Interviewer: How does a binder grip a strand-rich surface where aromatic and aliphatic side chains lie among charged ones? That is the problem posed by this DUF3757 domain-containing protein from Alphaproteobacteria.

The target is: MKKLAILSVFCLWPIAAFAGGNTSTYTKFDLDRCRQVEPGDEYVYGGTWACKGIKGYDIIISNADDRDLVGFGSIADDQCSRHKTFGRFNTALSPVEWRMKGGKPIAAIERWRVTTDDEGGSVTWLVVSALRPNESCHVHFVAGSYPNANEAARRAADDLAEDFDCETDVPTVDSKVGPPPINMDACKDVARE

The starting 63-residue minibinder is: MDDETRELLEYLDRHGLYAAFAAFYREQRRLDGLPPQDVDEDDPSTQNYAQSFLDMLAALRRQ

This is the structural model for those sequences.
Amino acid sequence: MKKLAILSVFCLWPIAAFAGGNTSTYTKFDLDRCRQVEPGDEYVYGGTWACKGIKGYDIIISNADDRDLVGFGSIADDQCSRHKTFGRFNTALSPVEWRMKGGKPIAAIERWRVTTDDEGGSVTWLVVSALRPNESCHVHFVAGSYPNANEAARRAADDLAEDFDCETDVPTVDSKVGPPPINMDACKDVARE
Amino acid sequence: MDDETRELLEYLDRHGLYAAFAAFYREQRRLDGLPPQDVDEDDPSTQNYAQSFLDMLAALRRQ
């Protein structure tokens, strides 16, 4: 007696959801839990910290005169973005959003709170930085008041970060409230001392 | 526990904004290509979404 084995392949598995283009991941940071690279002084220098970010990119934060300076990469490198900050008192807010393409971080998006001329007032800016092995540079600014500001920042990261020439290209802006109060020179024109 | 995220969520709840924020949160996760979930104060993305929602509200007040 031969037994017929019926092999039925049930296609009960759902069709995999289509993963659209790039994705985001997030790193929270708290300076109290970061490695302090250099302590502050008794004057205006608040110190420098290296916080863990995503693989290959620390979040490097310095403070001078109530203004944060932020770079992404190794403390051993001198990123262009660490030499630019807003002209008003400000704070770089946690978390950092990492824009991912094929498992590789191509950009960092950082929200900043920036004080205004109005007493006690502040606005926010989303700052998009291109990521390179030994550099990070500003690519695009989105005013926090801009319609769909997070989506605009992610779109700028996806469209601009990989092809941006940090040395020669000038950052762009999405804002209905005027330009960001920050140096927007190309990195070849930024003093790095 | 992240006290900043909790403070933001408590602020939204006190002002009757939590339901609107939860809808915003779900849409933002969809746009980010993230799995759907309810608001999770331990997810690092939640602080970013709360900050974004507050920025949007501040912009509407200036109109």

Designer: Every structure and binding outcome here is computed rather than measured.

Interviewer: In binder helix 3, N48 rests against target Y26 and P95 and hydrogen-bonds to R111, while S52 bonds to target R111 and N150. Is N48S with S52A a help or a hindrance?

Designer: Neither, by prediction, so the starting design remains the incumbent, our best so far. S48 keeps the packing, but the hydrogen bonds go, suggesting they are dispensable here.

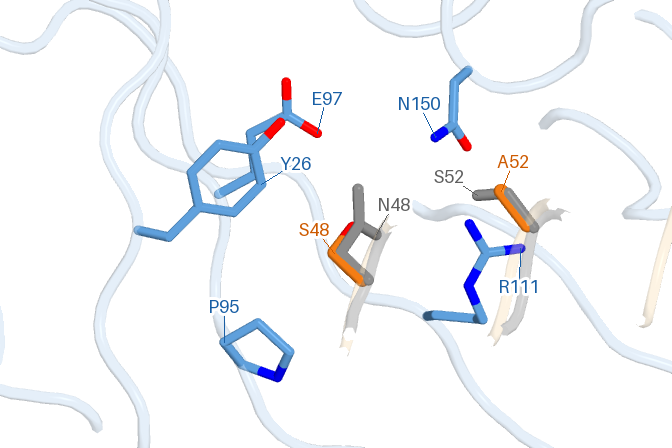
N48S and S52A appear with target Y26, P95, E97, R111 and N150, with old side chains gray, new ones orange and target residues blue. The close-ups each come from a single predicted structure, whose polar contacts are dashed; the text follows the consensus of the predictions, so the two can differ.

Interviewer: Binder loop residue E41 grazes target K28. In helix 3, P44 meets target Y26 and K28, while D55 salt-bridges target R111, hydrogen-bonds to T124 and touches G144. Would E41Q, P44M and D55Q compromise the hold?

Designer: Yes, it is predicted to loosen. No reliable pose emerges, and the three effects cannot be separated.

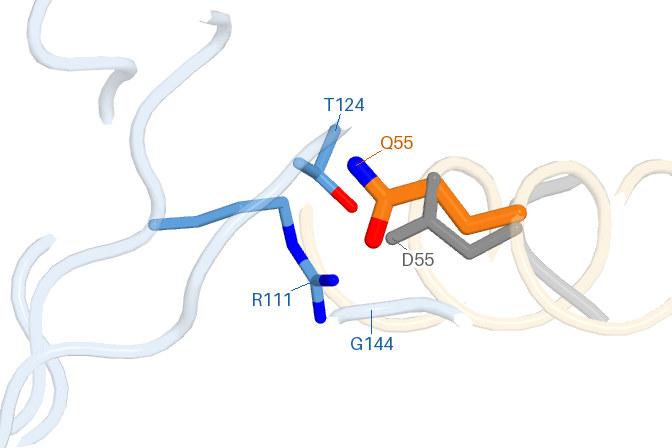
D55Q is overlaid on the incumbent's pose beside target R111, T124 and G144.

Interviewer: Q28, in helix 2, skims target N150 and R154. In helix 3, S45 touches target Y26, while Q47 meets target P95 and bonds to the S94 backbone. How do Q28E, S45W and Q47A affect the bound state?

Designer: The modelled state is destabilised. With its placement uncertain, no single swap takes the blame.

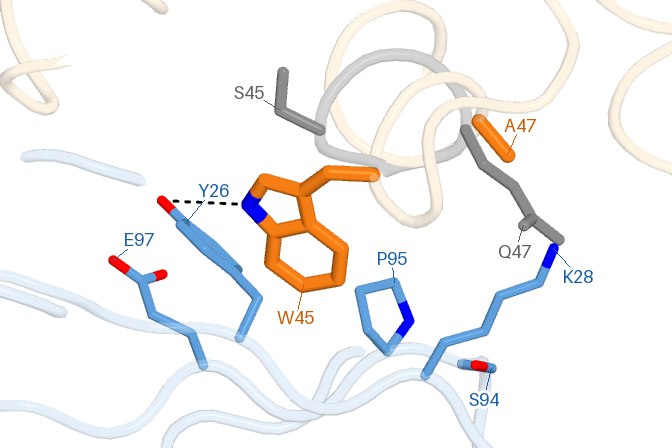
S45W and Q47A appear with target Y26, K28, S94, P95 and E97.

Interviewer: What is your verdict on Q28Y, P44E and N48Q, replacing residues beside target N150, K28 and R111, respectively?

Designer: A predicted hindrance. There is no dependable pose to explain why.

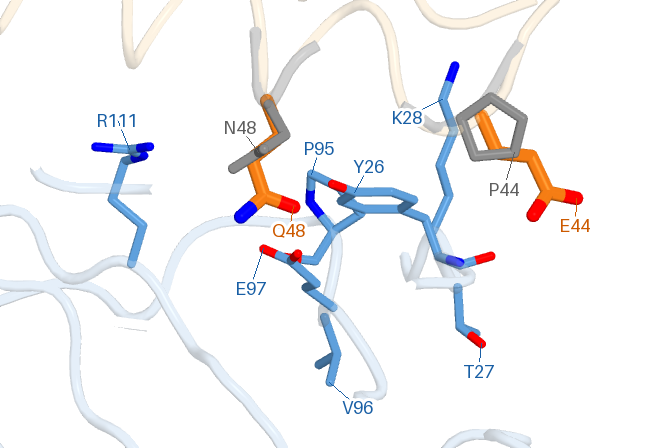
N48Q and P44E are overlaid on the incumbent's pose beside target Y26, T27, K28, P95, V96, E97 and R111.

Interviewer: Would Q47H alone, at the contact with target S94 and P95, compromise the hold?

Designer: Yes, the predicted hold weakens, and the pose is uncertain. Perhaps histidine's ring cannot reproduce the bond that glutamine's flexible amide makes to the target backbone.

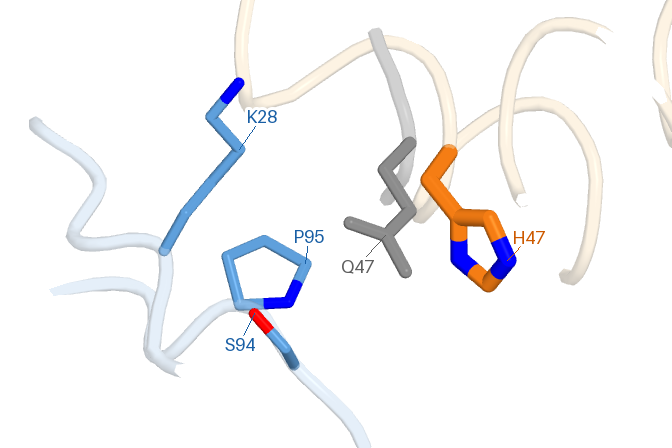
Q47H appears with target K28, S94 and P95.

Interviewer: How does D55P, replacing the partner of target R111 and T124, affect the bound state?

Designer: It is predicted to be destabilised, with no clear pose. Proline removes the charge and may also distort the helix.

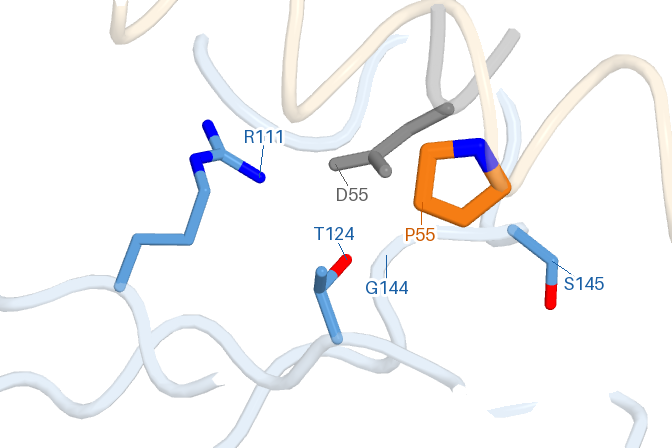
D55P appears with target R111, T124, G144 and S145.

Interviewer: R62, late in helix 3, only brushes target S122 and V123. Does R62L help or hinder?

Designer: It helps predicted binding, and this variant becomes the incumbent. L62 finds no steady partner, so the contacts don't explain the gain.

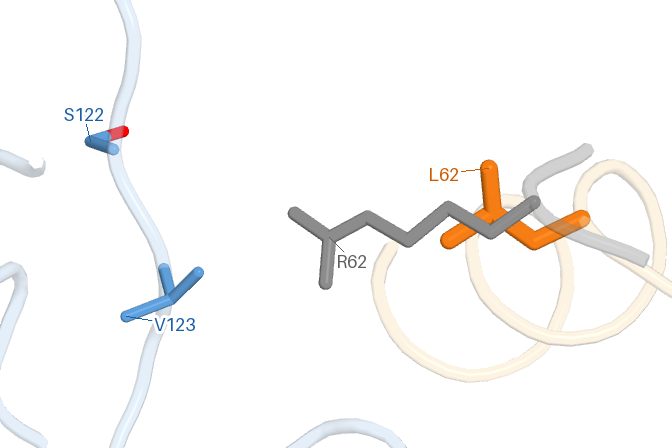
R62L appears with target S122 and V123.

Interviewer: Would E41L, in the loop grazing target K28, loosen the hold?

Designer: The predicted hold stays about the same, so the incumbent stands. Leucine also grazes K28, while binder L31 and D32 lose packing against target E151 and R154. The charge at position 41 seems unimportant.

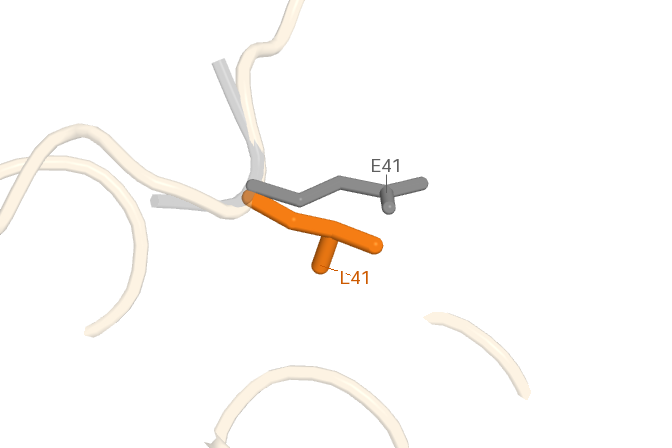
E41L is shown with no target residue near enough to draw.

Interviewer: Binder Q28 now hydrogen-bonds to target E151, and E41 still skims target K28. What do Q28I and E41D do to the bound state?

Designer: They greatly destabilise it in the prediction, leaving no trustworthy pose. Isoleucine cannot make that hydrogen bond, though neither swap is isolated.

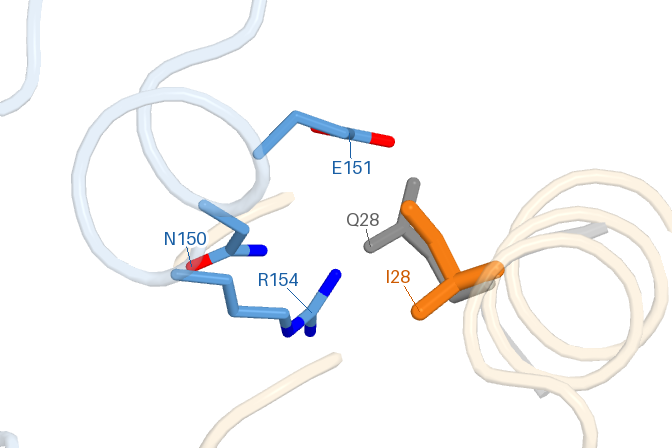
Q28I is overlaid on the incumbent's pose beside target N150, E151 and R154.

Interviewer: Your verdict on D55T, at the salt bridge to target R111?

Designer: A large predicted hindrance, with the placement unresolved. Glutamine, proline and threonine all lack aspartate's charge, which suggests the carboxylate matters.

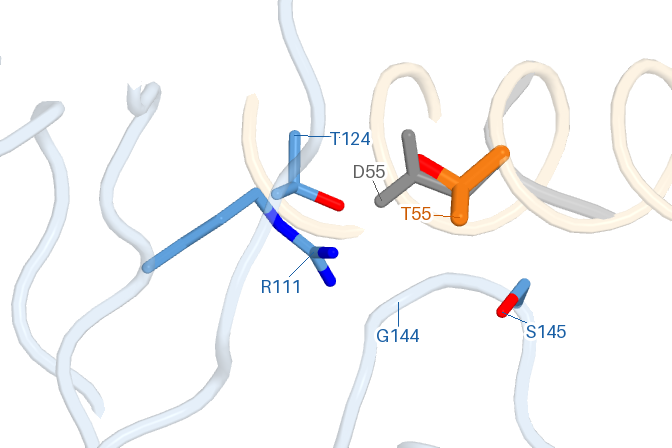
D55T is overlaid on the incumbent's pose beside target R111, T124, G144 and S145.

Interviewer: A59, in helix 3, nestles against target S145. Would A59S compromise the hold?

Designer: Yes, according to the prediction, which settles on no pose. A hydroxyl may be costly to bury there, and serine favors helices less than alanine does.

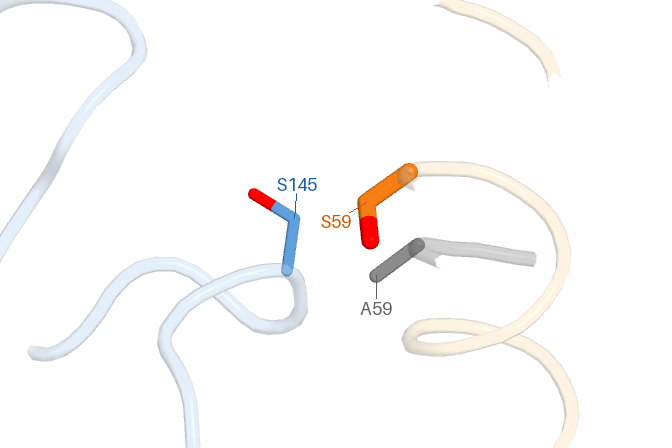
A59S appears with target S145.

Interviewer: Q51, also in helix 3, bonds to the target's S94 backbone and leans on R111. How would you characterise Q51Y?

Designer: The modelled bound state is stabilised, giving a new incumbent. Y51 gives up the hydrogen bond and lies against target L93 and R111. Its broad ring probably repays the loss through packing.

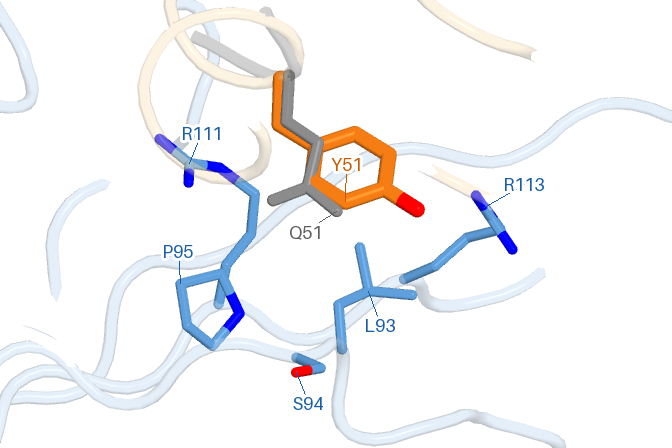
Q51Y appears with target L93, S94, P95, R111 and R113.

Interviewer: D32, in helix 2, salt-bridges target R154. Is D32A a help or a hindrance?

Designer: A large hindrance to predicted binding. No convincing pose remains, plausibly because nothing replaces the salt bridge.

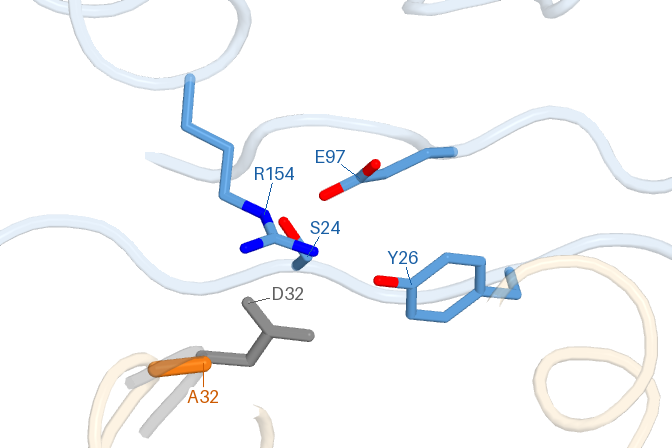
D32A is overlaid on the incumbent's pose beside target S24, Y26, E97 and R154.

Interviewer: L31, in helix 2, scarcely reaches target E151, and L62 now brushes target S145. Would L31R with the reversal L62R weaken the hold?

Designer: No, it is expected to tighten, and both are kept. R31 salt-bridges target E151 and hydrogen-bonds to N148, while R62 only skims target V123 and S145. Binder Q47 gains a bond to target S94, though D32 now sits near the like charge of target E151. R31 seems the likelier contributor, but it is not isolated.

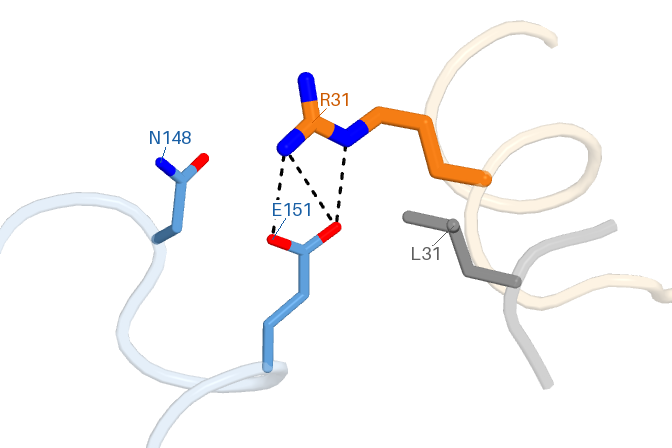
L31R appears with target N148 and E151.

Interviewer: How does R62K, at that light contact with target V123 and S145, affect the bound state?

Designer: The computed state is destabilised, so arginine stays. K62 grazes only target V123, and binder Q47 loses its added bond to target S94. Such faint local contacts offer little explanation.

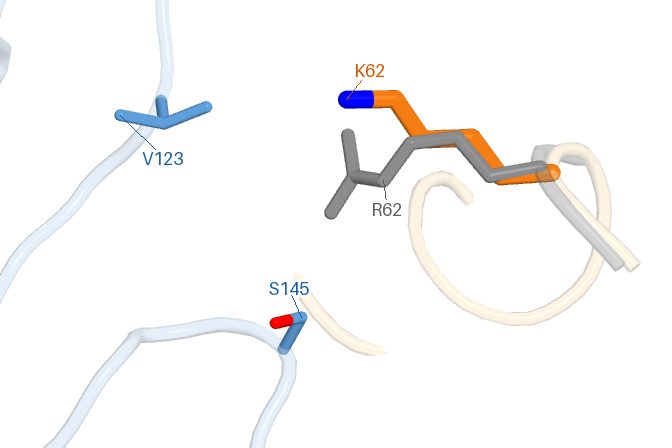
R62K appears with target V123 and S145.

Interviewer: Binder F24, in helix 2, has no steady partner. D32 pairs with target R154 near E151, and N48 meets target Y26, P95 and R111. Your verdict on F24Y, D32A and N48F together?

Designer: A large predicted help, and all three are kept. Y24 hydrogen-bonds to target N150. F48 lies against target Y26, P95 and E97, with a backbone bond to R111. A32 touches target R154 and makes backbone bonds to S24 and R99. Binder Q28 gains bonds to target N150 and E151, while Q47 loses some contact with target S94.

D32A alone is predicted to hurt badly in an earlier incumbent, so context seems to matter. With R31 and the new aromatics present, shedding repulsion from target E151 may offset the lost salt bridge. No one swap can claim the gain.

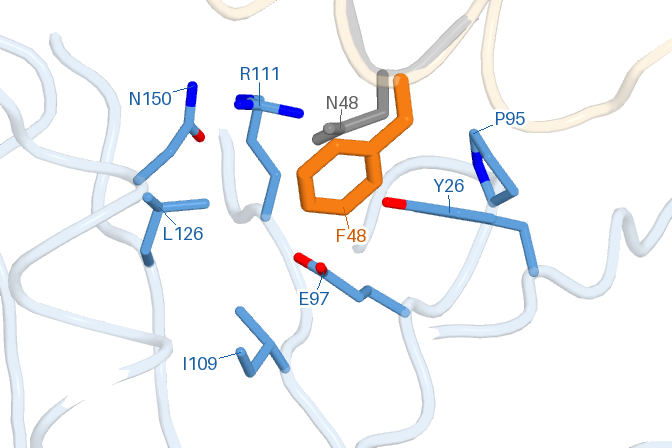
N48F appears with target Y26, P95, E97, I109, R111, L126 and N150.

Interviewer: Which design comes out best overall?

Designer: That variant, with predicted binding far better than the start. It carries F24Y, L31R, D32A, N48F and Q51Y.

Its sequence is: MDDETRELLEYLDRHGLYAAFAAYYREQRRRAGLPPQDVDEDDPSTQFYAYSFLDMLAALRRQ

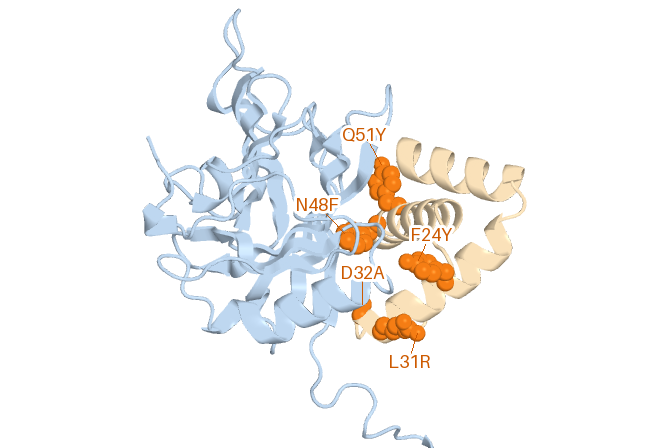
The whole final complex shows the target in pale blue, the binder in pale orange and side chains differing from the start as orange spheres.

Interviewer: So what does this target want from a binder?

Designer: Along binder helix 3, the predictions favor aspartate at 55 for target R111 and T124, tyrosine at 51 against target L93 and R111, glutamine at 47 for the target's S94 backbone, and alanine at 59 beside target S145.

In combination, they also favor phenylalanine at 48 over target Y26 and P95, and a helix 2 whose Y24, Q28 and R31 offer polar partners to target N150 and E151. They argue against replacing binder D55, putting histidine at 47, serine at 59 or lysine at 62, and removing D32's salt bridge without compensating contacts.